Biochemist: Which surface of urease subunit gamma does this minibinder cover? Here are the sequences.

Target: MHLSPQEKDKLLIVTAALLAERRLNRGLKLNHPEAVAWLSFLVLEGARDGKSVAELMQEGTTWLSRNQVMDGIPELVQEVQIEAVFPDGTKLVTLHDPIR

Starting binder: SELERMERRVAFYLSFIEAYLMNVRELLEAVREKGFNDDAEQMAGLVAFVFYLFYDALMEVAEEAGLEKYIEKAEEVERRFKETMRRIFARKGQ

In silico complex, binder last:
């Protein structure tokens, strides 16, 4: 099997998100790349679950709170963009100011 | 430009290996406080596996793009990662 660069990066992000989940379950705060990976992963899973782009963009503002990330991360993570596979095709999802 | 895009990718990968260095430093402190156990060994192995996925991706793109400053930084992070891992496993059986 030969993976494109985009497919390789998506696999890297999913593996990073699983580690971030383990940190969250232990009550530890995420740093910048971990927060981006976790939010991206939740978009990917929500798309597979059949949620719409609009639903994911709205729900995405509830997935991480300020107390789950290190100081300054909410202001650094102004956008998270990821291409996700929905039942009806691949679409770009952009989360705006997702850490509140 | 293509070079700017490649540099942004490399910087993104670097941020992950730096995060994982911090994670194993935290793990070392946990091992120093509570001892080496099976959970610590499994976590160290998992973090190392993912660290080297990002490290290898970083080196591949950075070498292709001629981003020598990033290569040098990544090698320093990896050296510190290995040393931290060695200290964690030195406590096995204590």
């Amino acid at each position: 099997m030969h993976l494109s660069p985009q497919e390789k990066d998506k696999l890297l992000i999913v593996t990073a998100a699983l580690l971030a989940e383990r940190r969250l379950n232990r009550g530890l705060k995420l740093n910048h790349p971990e927060a981006v990976a976790w939010l991206s992963f939740l978009v990917l899973e929500g798309a597979r679950d059949g949620k719409s782009v609009a639903e994911l963009m709205q729900e995405g503002t509830t997935w991480l709170s300020r107390n789950q990330v290190m100081d300054g991360i909410p202001e650094l993570v102004q956008e998270v963009q990821i291409e996700a596979v929905f039942p009806d095709g691949t679409k770009l999802v952009t989360l705006h100011d997702p850490i509140r | 430009s293509e070079l700017e895009r490649m540099e942004r990718r490399v910087a993104f990968y670097l941020s992950f290996i730096e995060a994982y260095l911090m994670n194993v430093r935290e793990l070392l402190e946990a091992v120093r406080e509570k001892g080496f156990n099976d959970d610590a060994e499994q976590m160290a192995g998992l973090v190392a596996f993912v660290f080297y996925l990002f490290y290898d991706a970083l080196m591949e793109v950075a070498e292709e793009a001629g981003l020598e400053k990033y290569i040098e930084k990544a090698e320093e992070v990896e050296r510190r990662f290995k040393e931290t891992m060695r200290r964690i496993f030195a406590r096995k059986g204590q």

Structural biologist: A mostly helical face. Binder helices 1 and 2 lie across the target's nonpolar L12, A16, L19, P33 and A37, bordered by charged residues including D9, R22, R23 and E34. All structures and outcomes here are computed predictions, not measurements.

Biochemist: How does the binder fare with N23S and V47K together?

Structural biologist: That mutant comes out far behind in the prediction. N23, on helix 1, hydrogen-bonds to target R23 and E34, while V47, on helix 2, grazes target L19. Afterward, no reliable binding arrangement emerges. Serine may be too short, and lysine may repel the target's arginines, but the effects cannot be separated.

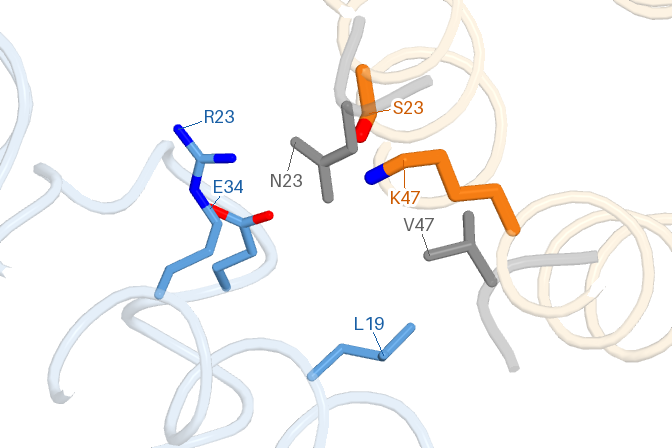
N23S and V47K beside target L19, R23 and E34, with old side chains gray, new ones orange and target residues blue. Here and below, any dashes link polar atoms that lie close in one sampled model; the discussion ignores those that don't recur across predictions.

Biochemist: What about F16W?

Structural biologist: It is far inferior by the score. F16, on helix 1, nestles against target A16, P33 and A37. With tryptophan the binder cannot be placed confidently, perhaps because the larger ring does not fit.

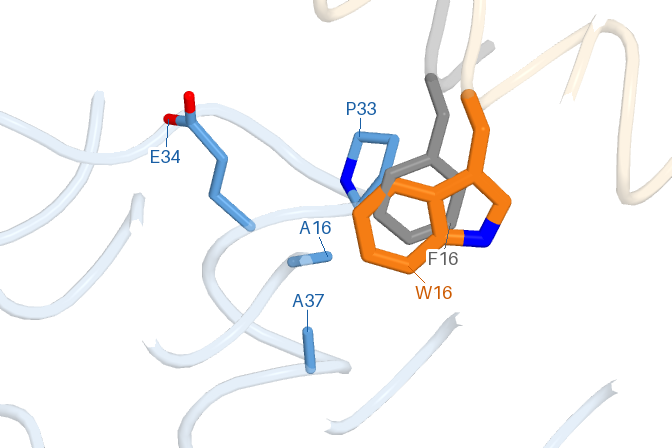
F16W with target A16, P33, E34 and A37.

Biochemist: And N23Y with F54W?

Structural biologist: The pair falls far behind in the prediction. N23 bonds to target R23 and E34, and F54, on helix 2, rests on target L12 and A16. The mutant has no dependable placement, and either enlargement could crowd the interface.

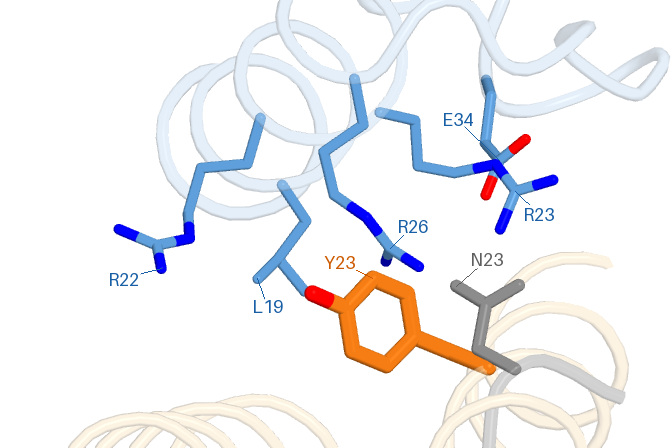
N23Y with target L19, R22, R23, R26 and E34.

Biochemist: What does F12Y do?

Structural biologist: It comes out about level, so it is not kept. F12, on helix 1, brushes target I13 and V36. Tyrosine brushes only I13, and binder V50 loses contact with target T15. The added hydroxyl finds no evident partner.

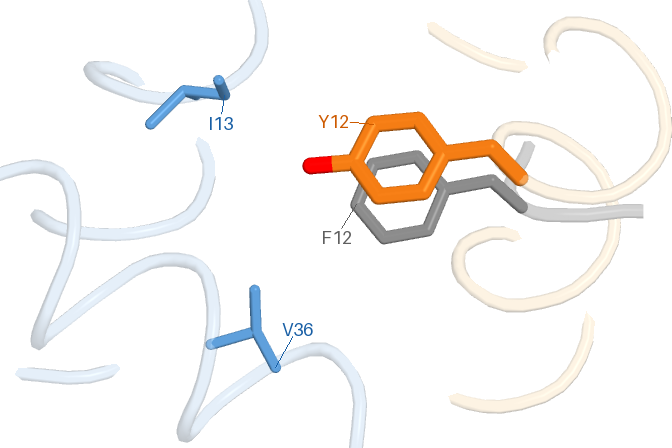
F12Y with target I13 and V36.

Biochemist: How about A19M?

Structural biologist: By the score, it is much inferior. A19, on helix 1, lightly touches target N31 and P33. Methionine leaves the complex uncertain, suggesting little room for a long side chain.

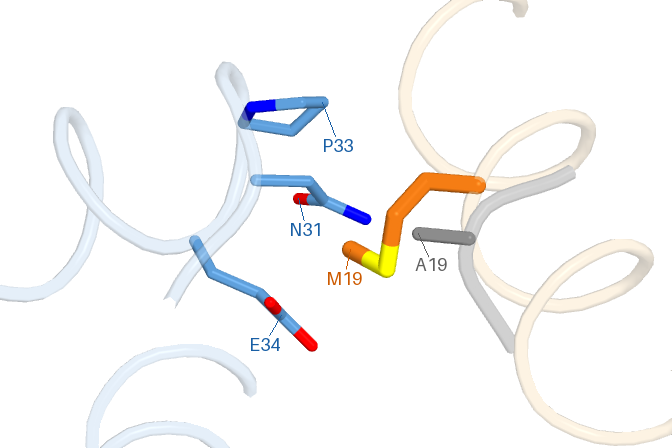
A19M with target N31, P33 and E34.

Biochemist: And A30E?

Structural biologist: This one comes out ahead in the prediction. The helix 1 alanine has no stable target contact, whereas the longer, negatively charged glutamate forms a salt bridge with target R26. That apparently outweighs binder V50 losing contact with target T15. A30E joins the parent sequence, the running best on which each new mutant is built and judged.

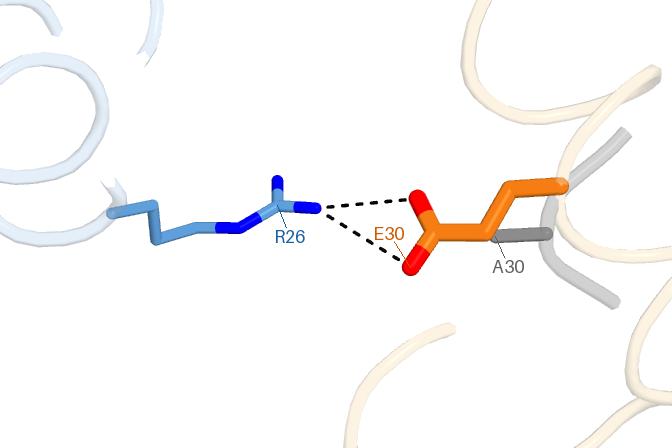
A30E with target R26.

Biochemist: What happens with Y20L?

Structural biologist: The prediction puts it far behind the parent sequence. Y20, on helix 1, lies against target L19, and with leucine no convincing complex forms. Hydrophobicity alone seems insufficient, so the ring's reach or shape may matter.

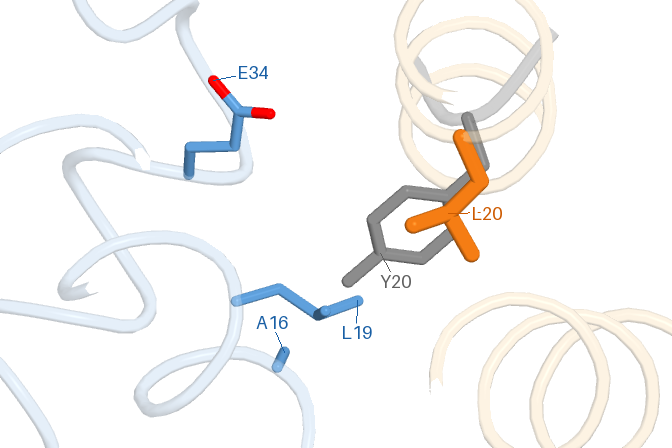
Y20L with target A16, L19 and E34.

Biochemist: How do F16L and D39N fare together?

Structural biologist: They are far inferior by the score. The ring covering target A16, P33 and A37 goes, as does the charge of D39, on helix 2, and the binder's placement becomes unreliable. D39 has no consistent contact here, making F16L the likelier cause, though it is not isolated.

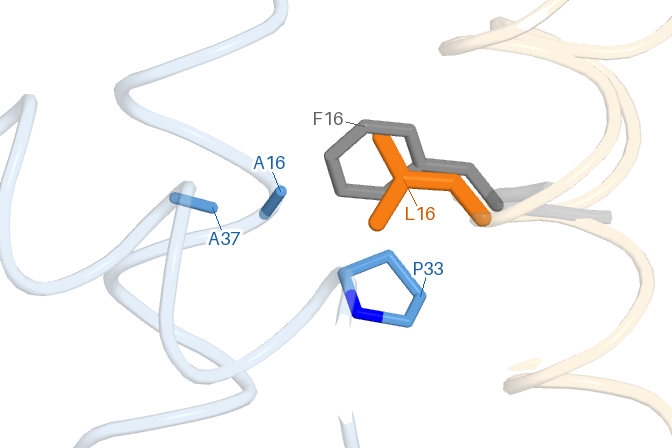
F16L with target A16, P33 and A37.

Biochemist: And F16I alone?

Structural biologist: It comes out far behind, with no trustworthy predicted arrangement. Isoleucine is nonpolar too, but it branches near the backbone and probably cannot reproduce the flat ring's fit against target A16, P33 and A37.

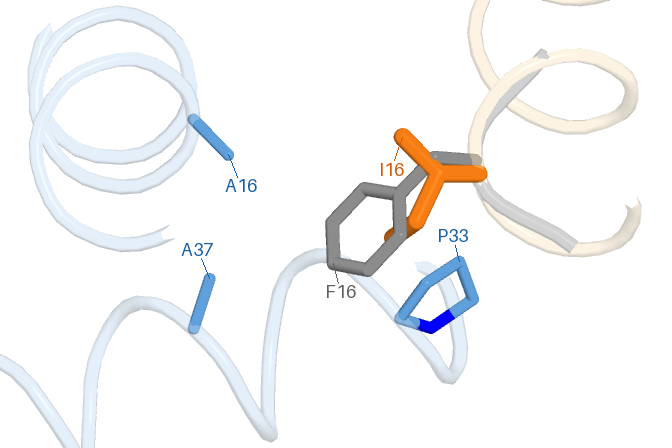
F16I laid onto the parent sequence's pose, with target A16, P33 and A37.

Biochemist: What about A19G?

Structural biologist: It is inferior by the score. In place of alanine's light touch on target N31 and P33, glycine makes a backbone hydrogen bond to N31. Binder M22 gains contact with target M70, while binder S15 leaves target P33. Those exchanges do not clearly explain the decline, but glycine's flexibility may destabilize the helix.

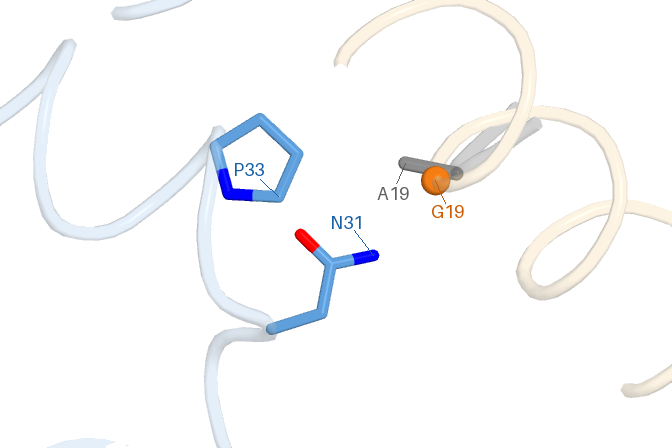
A19G with target N31 and P33.

Biochemist: How does Y20G with N23H compare?

Structural biologist: It lands far behind in the prediction. One swap removes the ring on target L19, and the other replaces the asparagine that leans on target R23 and hydrogen-bonds to target E34. The resulting complex is too uncertain to interpret, and either swap could be responsible.

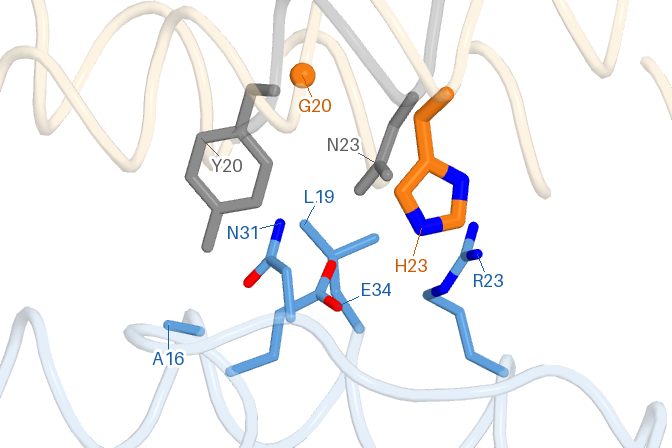
Y20G and N23H with target A16, L19, R23, N31 and E34.

Biochemist: What does F54V do?

Structural biologist: That mutant is greatly inferior by the score. Phenylalanine spans target L12 and A16, while valine yields no dependable complex. It may be too short to fill that space.

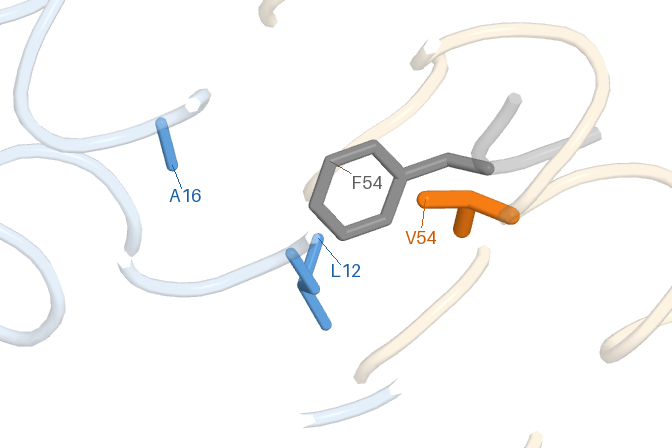
F54V with target L12 and A16.

Biochemist: And F54E?

Structural biologist: It too comes out far behind, without a reliable predicted placement. It would replace the ring on target L12 and A16 with a charge, which is costly to bury against nonpolar groups. Both swaps suggest a need for hydrophobic bulk.

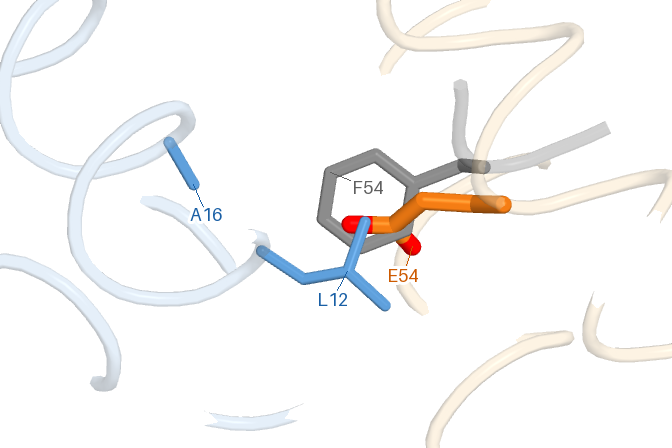
F54E with target L12 and A16.

Biochemist: How about Y13H with L46Y?

Structural biologist: The score marks the pair as far inferior. Y13, on helix 1, hydrogen-bonds to target D9 and rests against both it and target L12. L46, on helix 2, only skims target L19 and R22. The mutant's arrangement is unresolved. Histidine might fall short, tyrosine might crowd, or both.

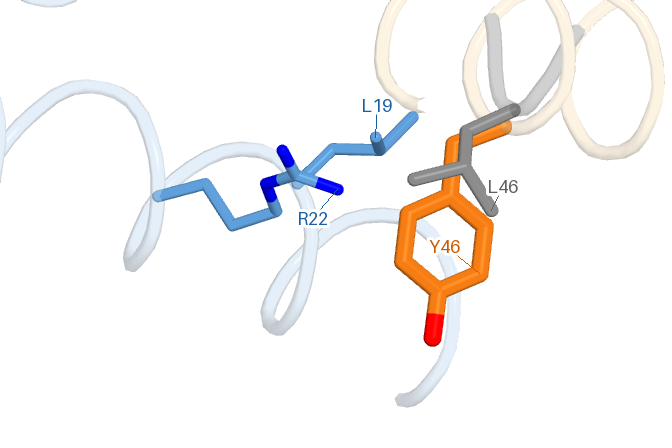
L46Y with target L19 and R22.

Biochemist: What happens with V47E?

Structural biologist: It is superior by the score and enters the parent sequence. Where valine grazes target L19, glutamate lies against it and forms a salt bridge with target R23. Its carbon stem and charged tip seem to suit this mixed surface. Binder M43 and V50 gain contacts with target R26 and T15, respectively, although binder S15 loses target P33.

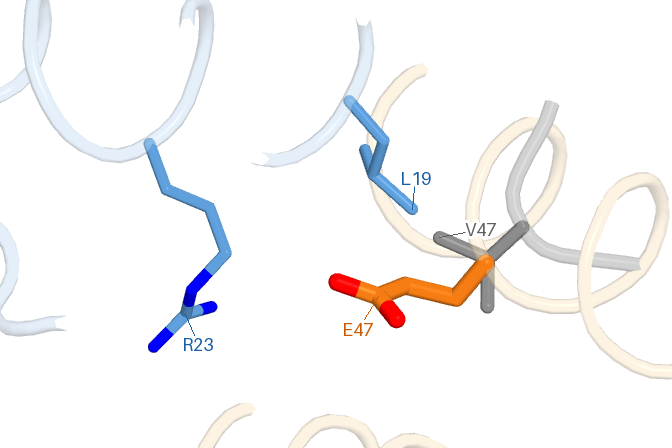
V47E with target L19 and R23.

Biochemist: And F16I with D39E?

Structural biologist: They come out far behind in the prediction. D39 now has a salt bridge to target R22, and F16 covers target A16, P33 and A37. Neither replacement can be placed confidently. F16I alone already causes a large drop, so this says little about D39E.

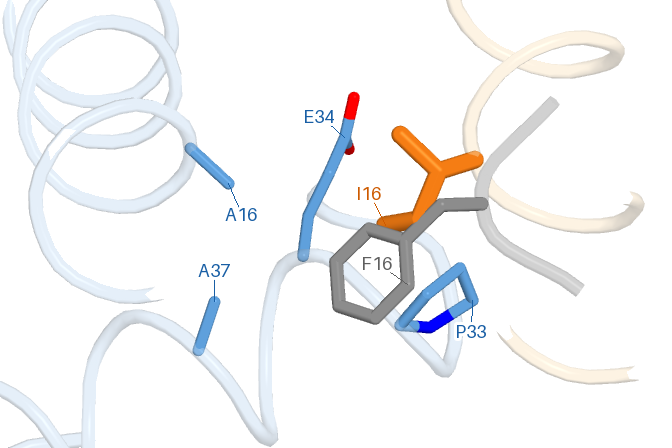
F16I with target A16, P33, E34 and A37.

Biochemist: How do N37T and Q42E fare together?

Structural biologist: The prediction puts them ahead, and both are carried forward. On helix 2, Q42 touches and hydrogen-bonds to target R22, and glutamate makes that a salt bridge. Binder position 37, in a loop, has no lasting target contact either way. The charge pair is a plausible explanation, but neither swap is tested alone.

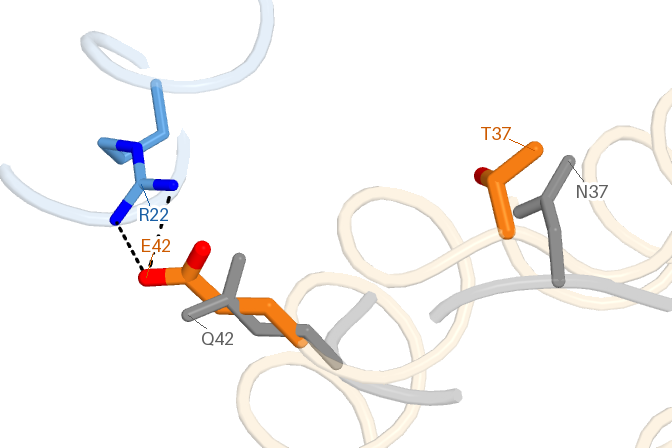
Q42E and N37T with target R22.

Biochemist: What about E30D with E47D?

Structural biologist: By the score, it is far inferior to the parent sequence. The salt bridges from binder E30 to target R26 and binder E47 to target R23 disappear. D47 only grazes target L19, though binder L46 now rests on it. Aspartate keeps the charge but is one carbon shorter, so reach probably matters at one or both positions.

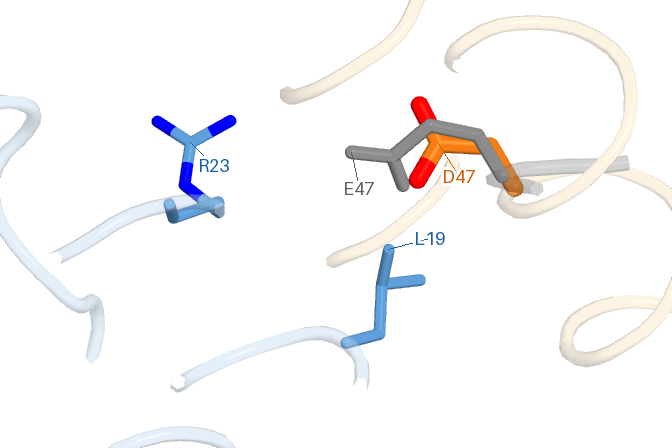
E47D with target L19 and R23.

Biochemist: Which design ranks highest overall?

Structural biologist: The one carrying A30E, N37T, Q42E and V47E. It comes out far ahead of the start, with a confidently predicted interface.

Final binder: SELERMERRVAFYLSFIEAYLMNVRELLEEVREKGFTDDAEEMAGLEAFVFYLFYDALMEVAEEAGLEKYIEKAEEVERRFKETMRRIFARKGQ

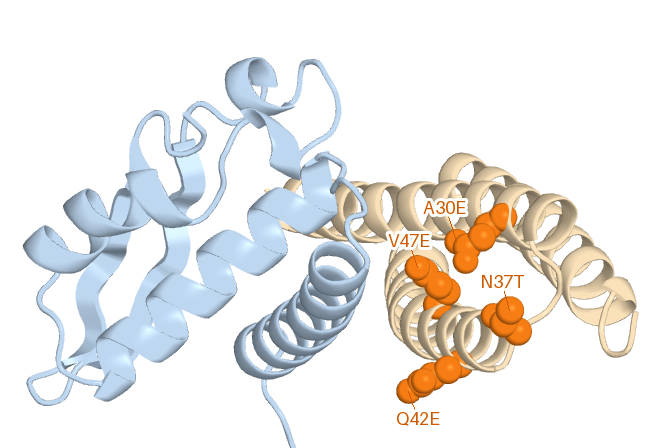
The whole final complex, with the target pale blue, the binder pale orange and side chains that differ from the start as orange spheres.

Biochemist: So what does this target want from a binder?

Structural biologist: The predictions favor aromatic rings on its nonpolar surface: binder F16 on target A16, P33 and A37, binder Y20 on target L19, and binder F54 on target L12 and A16. Small, helix-friendly alanine suits binder position 19. The modelled interface also keeps polar links from binder R9 and Y13 to target D9, and from binder N23 to target E34, though no mutant isolates their value.

Beside that core, they favor acidic side chains that reach the target's arginines: binder E30 and D39 to R26, binder E26 and E47 to R23, and binder E42 to R22. The clearest support is for glutamate at 30 and 47. On the binder, they disfavor shortening both of those to aspartate, along with tryptophan or isoleucine at 16, methionine or glycine at 19, leucine at 20, and valine or glutamate at 54.